# Designing a minibinder for MaoC domain protein dehydratase

Target sequence: MPSFNIREGGALPRRDFKADTVQLFLYNAAIWNPHRIHYDLSYTQEHEGHPQLLIDGPLQGDWLTQMVEEWLDGEGELTAFRYSNRQAAYIGEVLIAEGRVTSCDGMVAELSLCLTKQDGITTTVAVANVRFT

Starting binder sequence: GESRRQAIVDALEEEFPGMVLRGIASRDPEALDPVVELMEEEGELVDINGVELRIAKRPAPDDPNETVYIALAVDNDIFYLFMFVEESN

Computed backbone of the complex, before any changes:
Amino acid sequence: MPSFNIREGGALPRRDFKADTVQLFLYNAAIWNPHRIHYDLSYTQEHEGHPQLLIDGPLQGDWLTQMVEEWLDGEGELTAFRYSNRQAAYIGEVLIAEGRVTSCDGMVAELSLCLTKQDGITTTVAVANVRFT
Amino acid sequence: GESRRQAIVDALEEEFPGMVLRGIASRDPEALDPVVELMEEEGELVDINGVELRIAKRPAPDDPNETVYIALAVDNDIFYLFMFVEESN
Repeated sequence: MPSFNIREGGALPRRDFKADTVQLFLYNAAIWNPHRIHYDLSYTQEHEGHPQLLIDGPLQGDWLTQMVEEWLDGEGELTAFRYSNRQAAYIGEVLIAEGRVTSCDGMVAELSLCLTKQDGITTTVAVANVRFT
Repeated sequence: GESRRQAIVDALEEEFPGMVLRGIASRDPEALDPVVELMEEEGELVDINGVELRIAKRPAPDDPNETVYIALAVDNDIFYLFMFVEESN
């Protein structure tokens, strides 16, 4: 049984995430993604029209799964995860991860998750399903 | 050092001319662990123009006609990691 109370409407502990140029390069190497918008600033600004290098959509998803795994603290497992990127997120921006339990039944729960910029713009939304052990 | 990084770049550019080459150098093995593990599993130890390194390749996720290369060299506890793209011939 988990060591914490699980109830509909319960909030996960907040997490803040930010990427620097080294972290972004290592992430993209690890997933085999060579897209220039993640490492080539002049290309990104001049060809793609973005003010800075972009944080990957999948990296934002991984950050949300990291928040869930930390919340589970070894007492459950993530059984399904899906996300949708809403707005661009850029290197150096702090993204605030938040989540809450939207339903629970016995040993399973569904979570609603999001990443938000400091100005309130949501960059990513996600749904996760977990099973407690 | 800087001269070692440049020697690796020169060797790679000679073997893979015209590619957009980007890389980092780091002494931090914890940050590099996932890529080091990848290179140990998929990388081939090769000598490219006098430089010993591990190199791995896969089709680009967004374009199967492009090949993504990752090259890792280690010298004096410095990890030199590069990523670059070649169109398939």

All structures and binding effects described here are predicted by computation, not measured.

## 1. Mutant R22Y, I24V

In the binder's first strand, R22 touches target Y39 and forms a salt bridge with D40, while I24 rests on target F25 and L26. Briefly: what do R22Y and I24V do to predicted binding?

Result: They improve it, and this mutant becomes the running best. Y22 hydrogen-bonds to D40 and lies against F25, Y39 and D40; V24 meets V22 and F25. Tyrosine plausibly suits this mix of rings and an acid, but neither replacement can be credited alone.

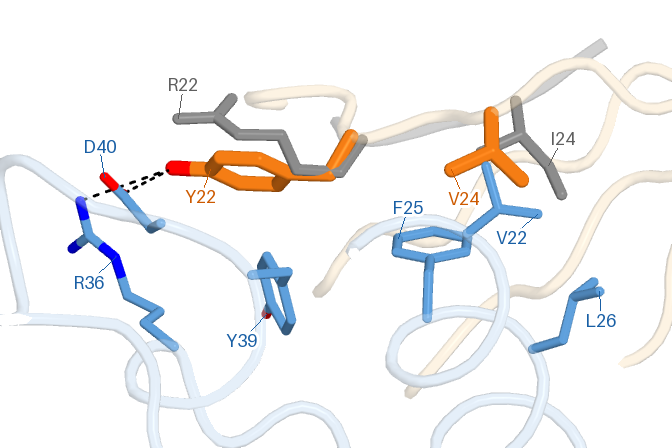
R22Y and I24V near target V22, F25, Y39 and D40, with old side chains gray, new ones orange and target residues blue. Each close-up shows one of several predicted models, with close polar atoms joined by dashes; the discussion ignores those that don't recur across predictions.

## 2. Mutant R58Q, V68Y

Binder R58, in strand 3, touches target W32, and V68, in strand 4, touches W32 and P34. Where does the R58Q, V68Y mutant stand relative to the running best?

Result: Behind it in predicted binding. No reliable bound arrangement emerges, so the new contacts and each replacement's share are unknown.

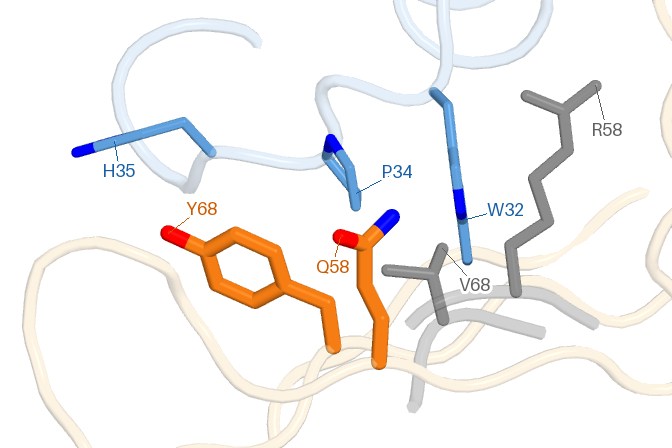
R58Q and V68Y near target W32 and P34.

## 3. Mutant L32F

Binder L32, in helix 2, sits against target L26. Does L32F leave the target bound more firmly?

Result: Yes, more firmly in the prediction, and L32F is kept. F32 still meets L26, which binder L81 now also reaches, while binder M83 loses target N33. The larger ring may cover this hydrophobic spot better.

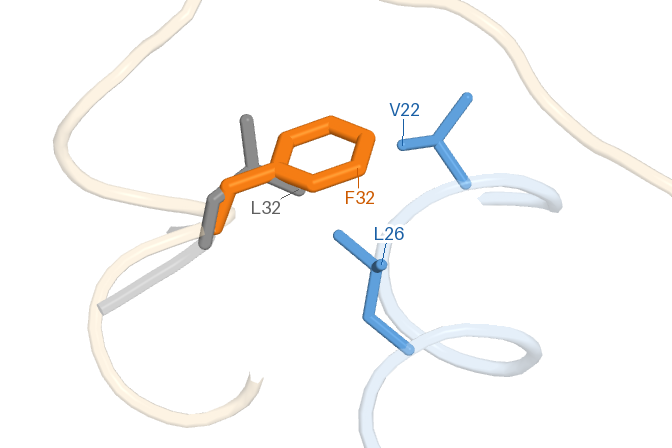
L32F near target V22 and L26.

## 4. Mutant A56L

Binder A56, in strand 3, lies against target W32. Does A56L reduce affinity?

Result: Yes, predicted affinity falls sharply. The complex cannot be modelled with confidence, but leucine may take up room that W32 needs.

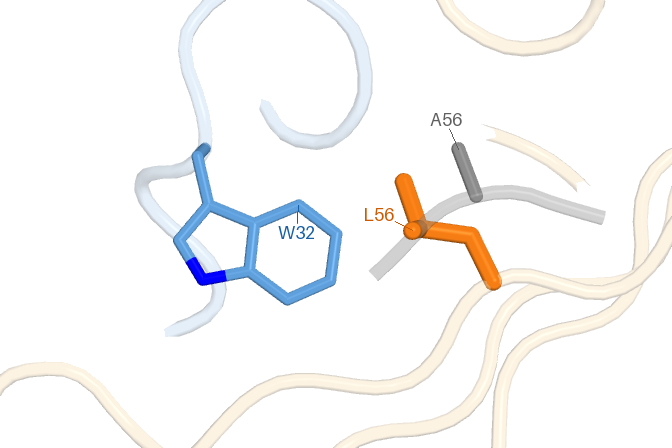
A56L beside target W32.

## 5. Mutant Y22E, L81I

Binder Y22 contacts target F25, Y39 and D40, and L81, in strand 5, covers target F25 and L26. Is the Y22E, L81I mutant a stronger binder?

Result: No, it is predicted to be weaker. E22 keeps Y39 but brings a negative charge close to D40, and I81 only grazes F25 and L26. Binder M83 picks up target A29 and N33. Charge repulsion and looser packing could both contribute.

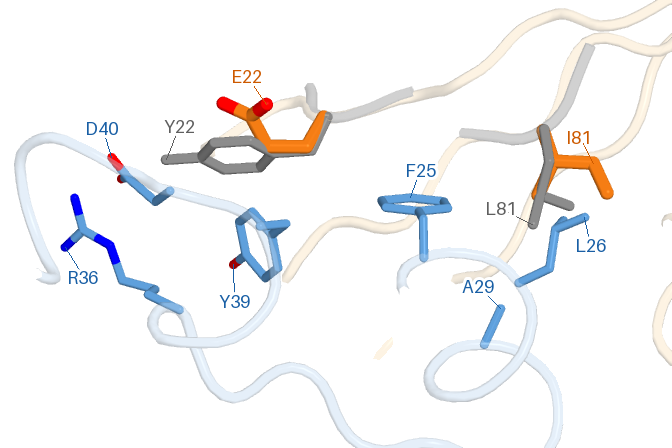
Y22E and L81I near target F25, L26, Y39 and D40.

## 6. Mutant A31R

Binder A31, in helix 2, hardly reaches target L26. True or false: A31R would boost affinity.

Result: True; predicted affinity rises, and A31R joins the running best. R31 forms a salt bridge with target D20 and leans on V22. Its length and positive charge probably let it use partners beyond alanine's reach.

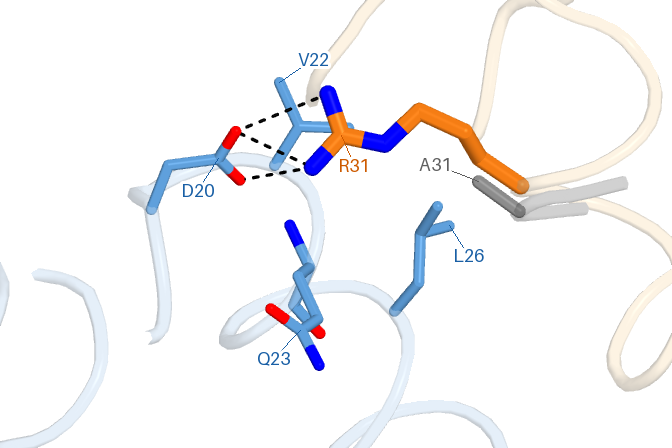
A31R near target D20, V22 and L26.

## 7. Mutant A56V

Binder A56 presents just a methyl group to target W32. What does A56V do to binding?

Result: It greatly impairs predicted binding, and the binder's placement is uncertain. Since leucine also fares badly here, the space beside W32 seems too tight for a larger, branched side chain.

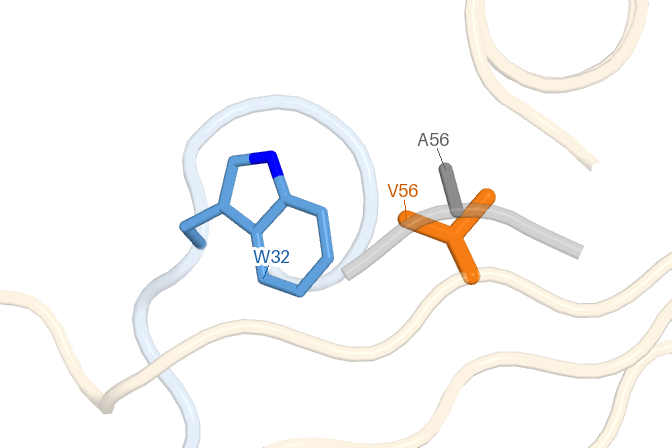
A56V beside target W32.

## 8. Mutant L38H

Binder L38, in helix 2, nestles against target W32. How does L38H compare with the running best?

Result: It falls far behind in predicted binding. H38 scarcely meets W32, and target P34 gains contact with binder A60 but loses M83. The more polar histidine is probably a poor substitute for leucine's hydrophobic surface.

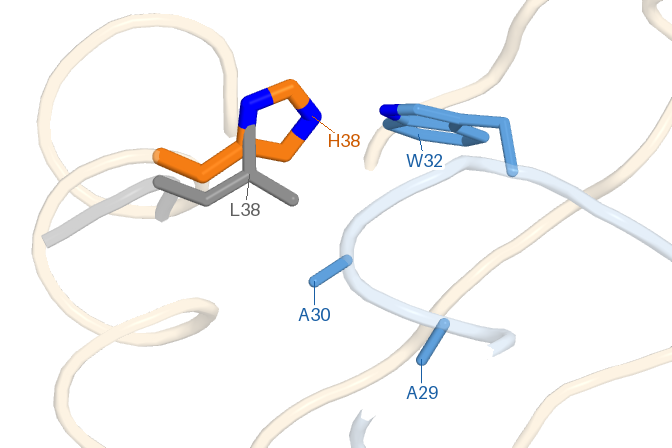
L38H near target A29, A30 and W32.

## 9. Mutant Y22R, R31T

Binder Y22 hydrogen-bonds to target D40 beside F25 and Y39, while R31 pairs with target D20 and touches V22. Do Y22R and R31T together give a firmer hold?

Result: No, the predicted hold is less firm. R22 forms a salt bridge with D40 and keeps F25 and Y39, but T31 loses D20 and only brushes V22 and L26. That lost salt bridge is a plausible cause, though the two effects cannot be separated.

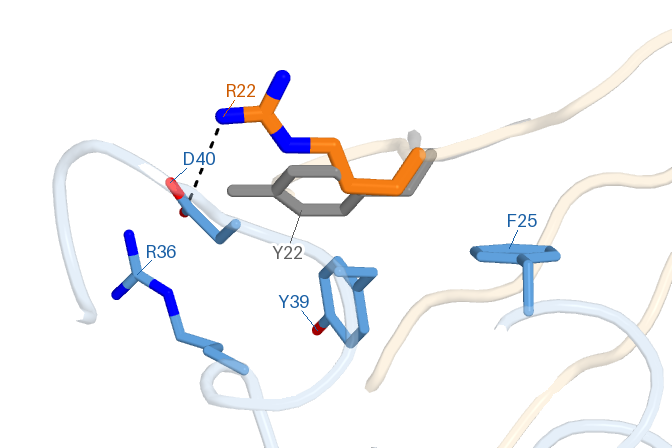
Y22R near target F25, Y39 and D40.

## 10. Mutant P61I

Binder P61, in a loop, touches target W32 and P34. Does P61I lower affinity?

Result: No, predicted affinity increases, and P61I is carried forward. I61 lies against W32 and N33 and makes a backbone-to-backbone hydrogen bond with W32, while binder A60 settles on P34. Unlike proline, isoleucine has a backbone NH to donate, which may explain the gain.

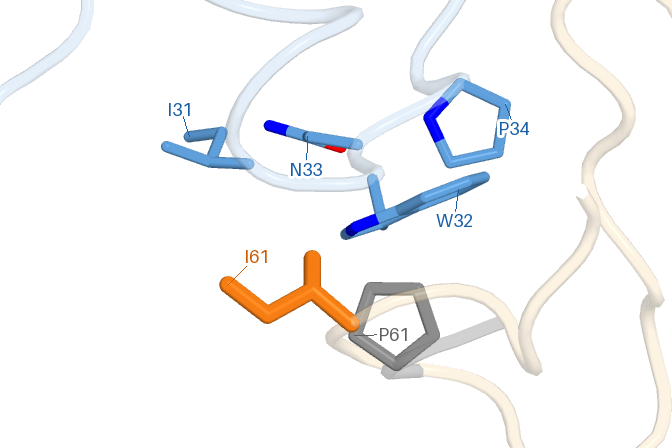
P61I near target W32, N33 and P34.

## 11. Mutant V68R

Binder V68 bears on target W32 and P34. Does V68R make a stronger binder?

Result: No, a much weaker one is predicted. R68 retains only P34. Binder I61 loses its hydrogen bond to W32, and binder A60 and V24 lose target P34 and L26, respectively. A long, charged side chain probably unsettles a site suited to something compact and nonpolar.

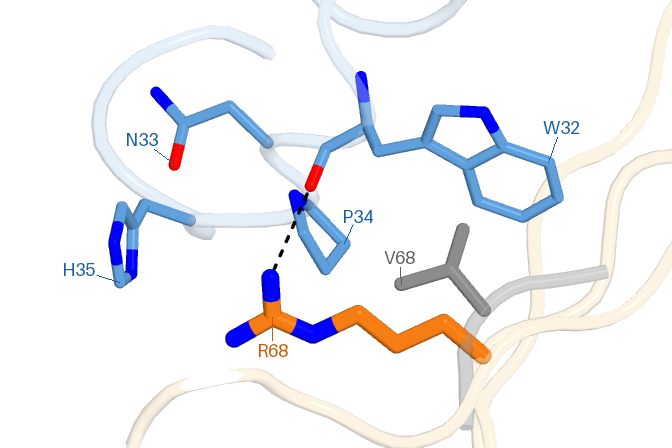
V68R near target W32 and P34.

## 12. Mutant R58W

Binder R58 flanks target W32. True or false: R58W would raise affinity.

Result: False; predicted affinity drops steeply. With no dependable model of the complex, the cause is unclear, though a rigid ring may not fit W32 as flexible arginine does.

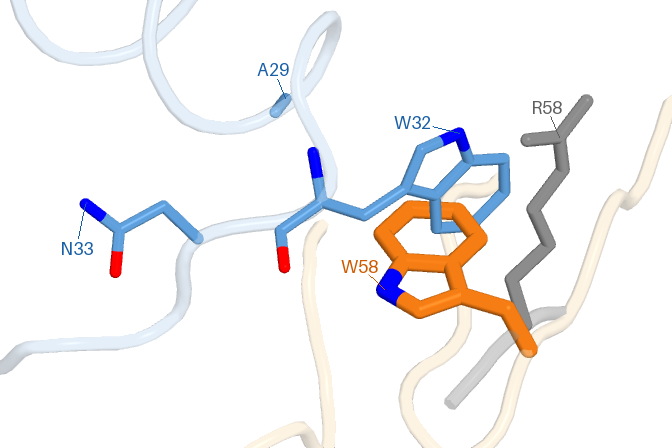
R58W near target W32, with the mutant laid onto the earlier design's pose.

## 13. Mutant M83T

Binder M83, in strand 5, spans target F25, A29, P34 and Y39. How does M83T affect binding?

Result: Predicted binding suffers badly. T83 reaches only F25. Short, polar threonine apparently cannot fill the hydrophobic space that methionine occupies.

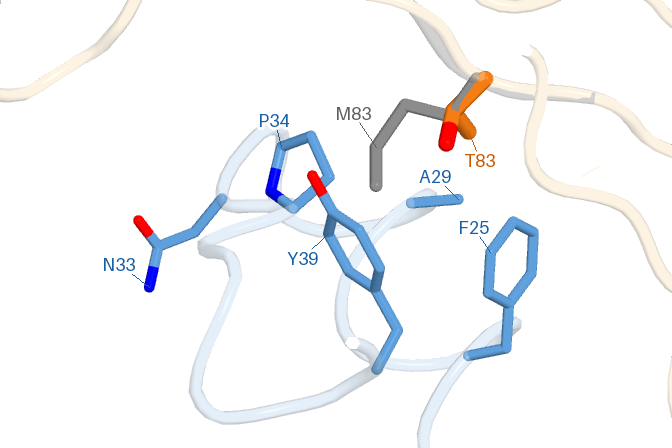
M83T near target F25, A29, P34 and Y39.

## 14. Mutant N65D

Binder N65, in a loop, has no consistent contact with the target. Where does N65D stand against the running best?

Result: About level in predicted binding, so N65 stays. D65 makes no lasting contact either, which probably explains why the added charge matters little.

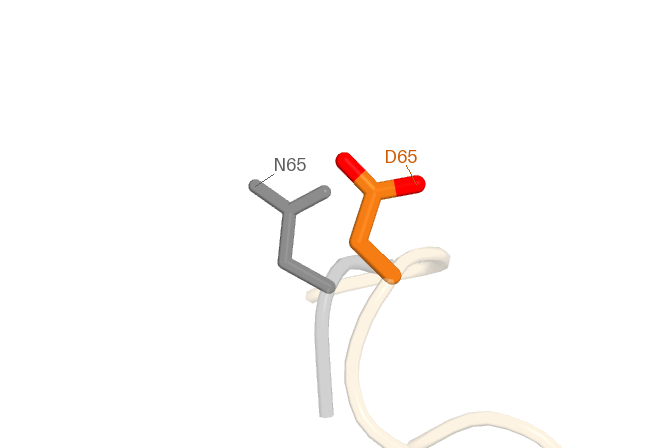
N65D, with no target residue close enough to be drawn.

## 15. Mutant L81I

Binder L81 rests on target F25 and L26. Does L81I, on its own, bind the target more firmly?

Result: No, far less firmly in the prediction. I81 keeps L26 but loses F25, consistent with its poor packing in mutant 5. The two side chains are the same size, so isoleucine's branching nearer the backbone is the likely problem.

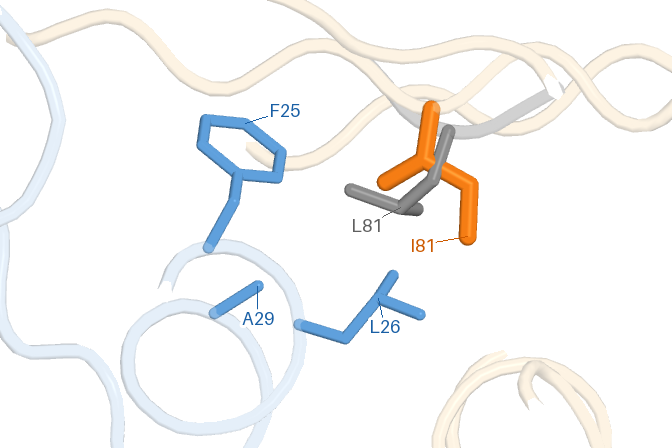
L81I near target F25 and L26.

## 16. Mutant L38K

Binder L38 touches target A30 and W32. Does L38K reduce affinity?

Result: Yes, predicted affinity decreases greatly, even though K38 keeps both contacts and adds a hydrogen bond to the A30 backbone. Together with L38H, this suggests that the site disfavors polar groups, whose loss of surrounding water a hydrogen bond may not repay.

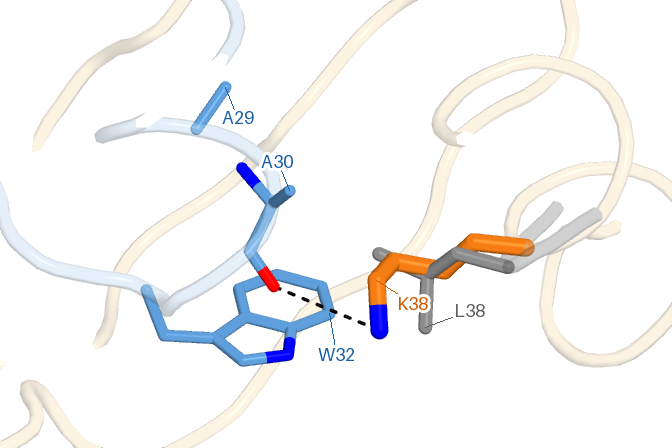
L38K near target A30 and W32.

## 17. Mutant E66P

Binder E66, in strand 4, only skims target P34. Is the E66P mutant a stronger binder?

Result: No, it is predicted to be much weaker, and its position on the target is uncertain. Losing such a faint contact hardly explains this; proline may instead distort the strand that carries V68 and I70.

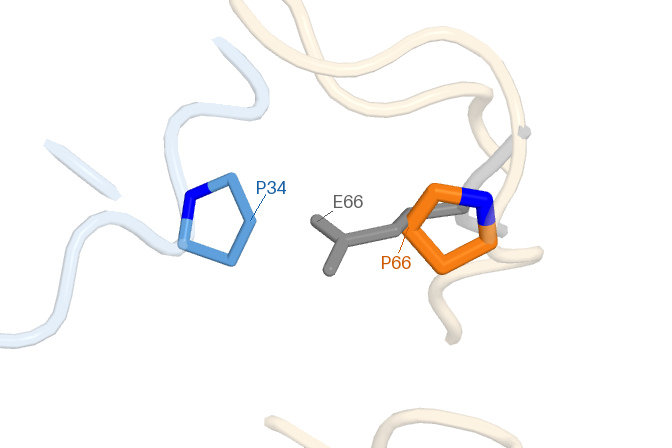
E66P near target P34, with the mutant laid onto the earlier design's pose.

## The overall best design

Mutant 10 is the overall best, carrying R22Y, I24V, A31R, L32F and P61I. It is predicted to bind far better than the starting design, with a confidently modelled interface.

Final sequence: GESRRQAIVDALEEEFPGMVLYGVASRDPERFDPVVELMEEEGELVDINGVELRIAKRPAIDDPNETVYIALAVDNDIFYLFMFVEESN

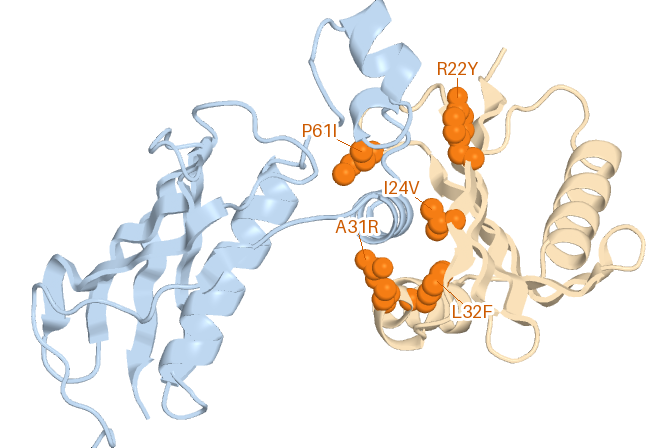
The whole final complex, with the target pale blue, the binder pale orange and side chains that differ from the start as orange spheres.

## What this target wants from a binder

The predictions favor a close, largely hydrophobic fit around target W32 and P34. That means tiny A56, nonpolar L38, compact V68 and flexible R58, supported by A60, I70 and V85. At binder position 61, they favor isoleucine over proline, probably for its backbone hydrogen bond to W32.

Along the target helix bearing F25, L26, A29 and A30, they favor nonpolar side chains of particular shapes: aromatic F32, leucine at 81 and long M83, with V24 and V35 alongside. At the acidic edges, R31 pairs with target D20, and Y22 hydrogen-bonds to target D40, although tyrosine's benefit is never tested alone.

The predictions argue against added bulk at binder positions 56 and 68, polar groups at 38, tryptophan at 58, isoleucine at 81, a short polar residue at 83, proline at 66 and, less certainly, a negative charge facing target D40.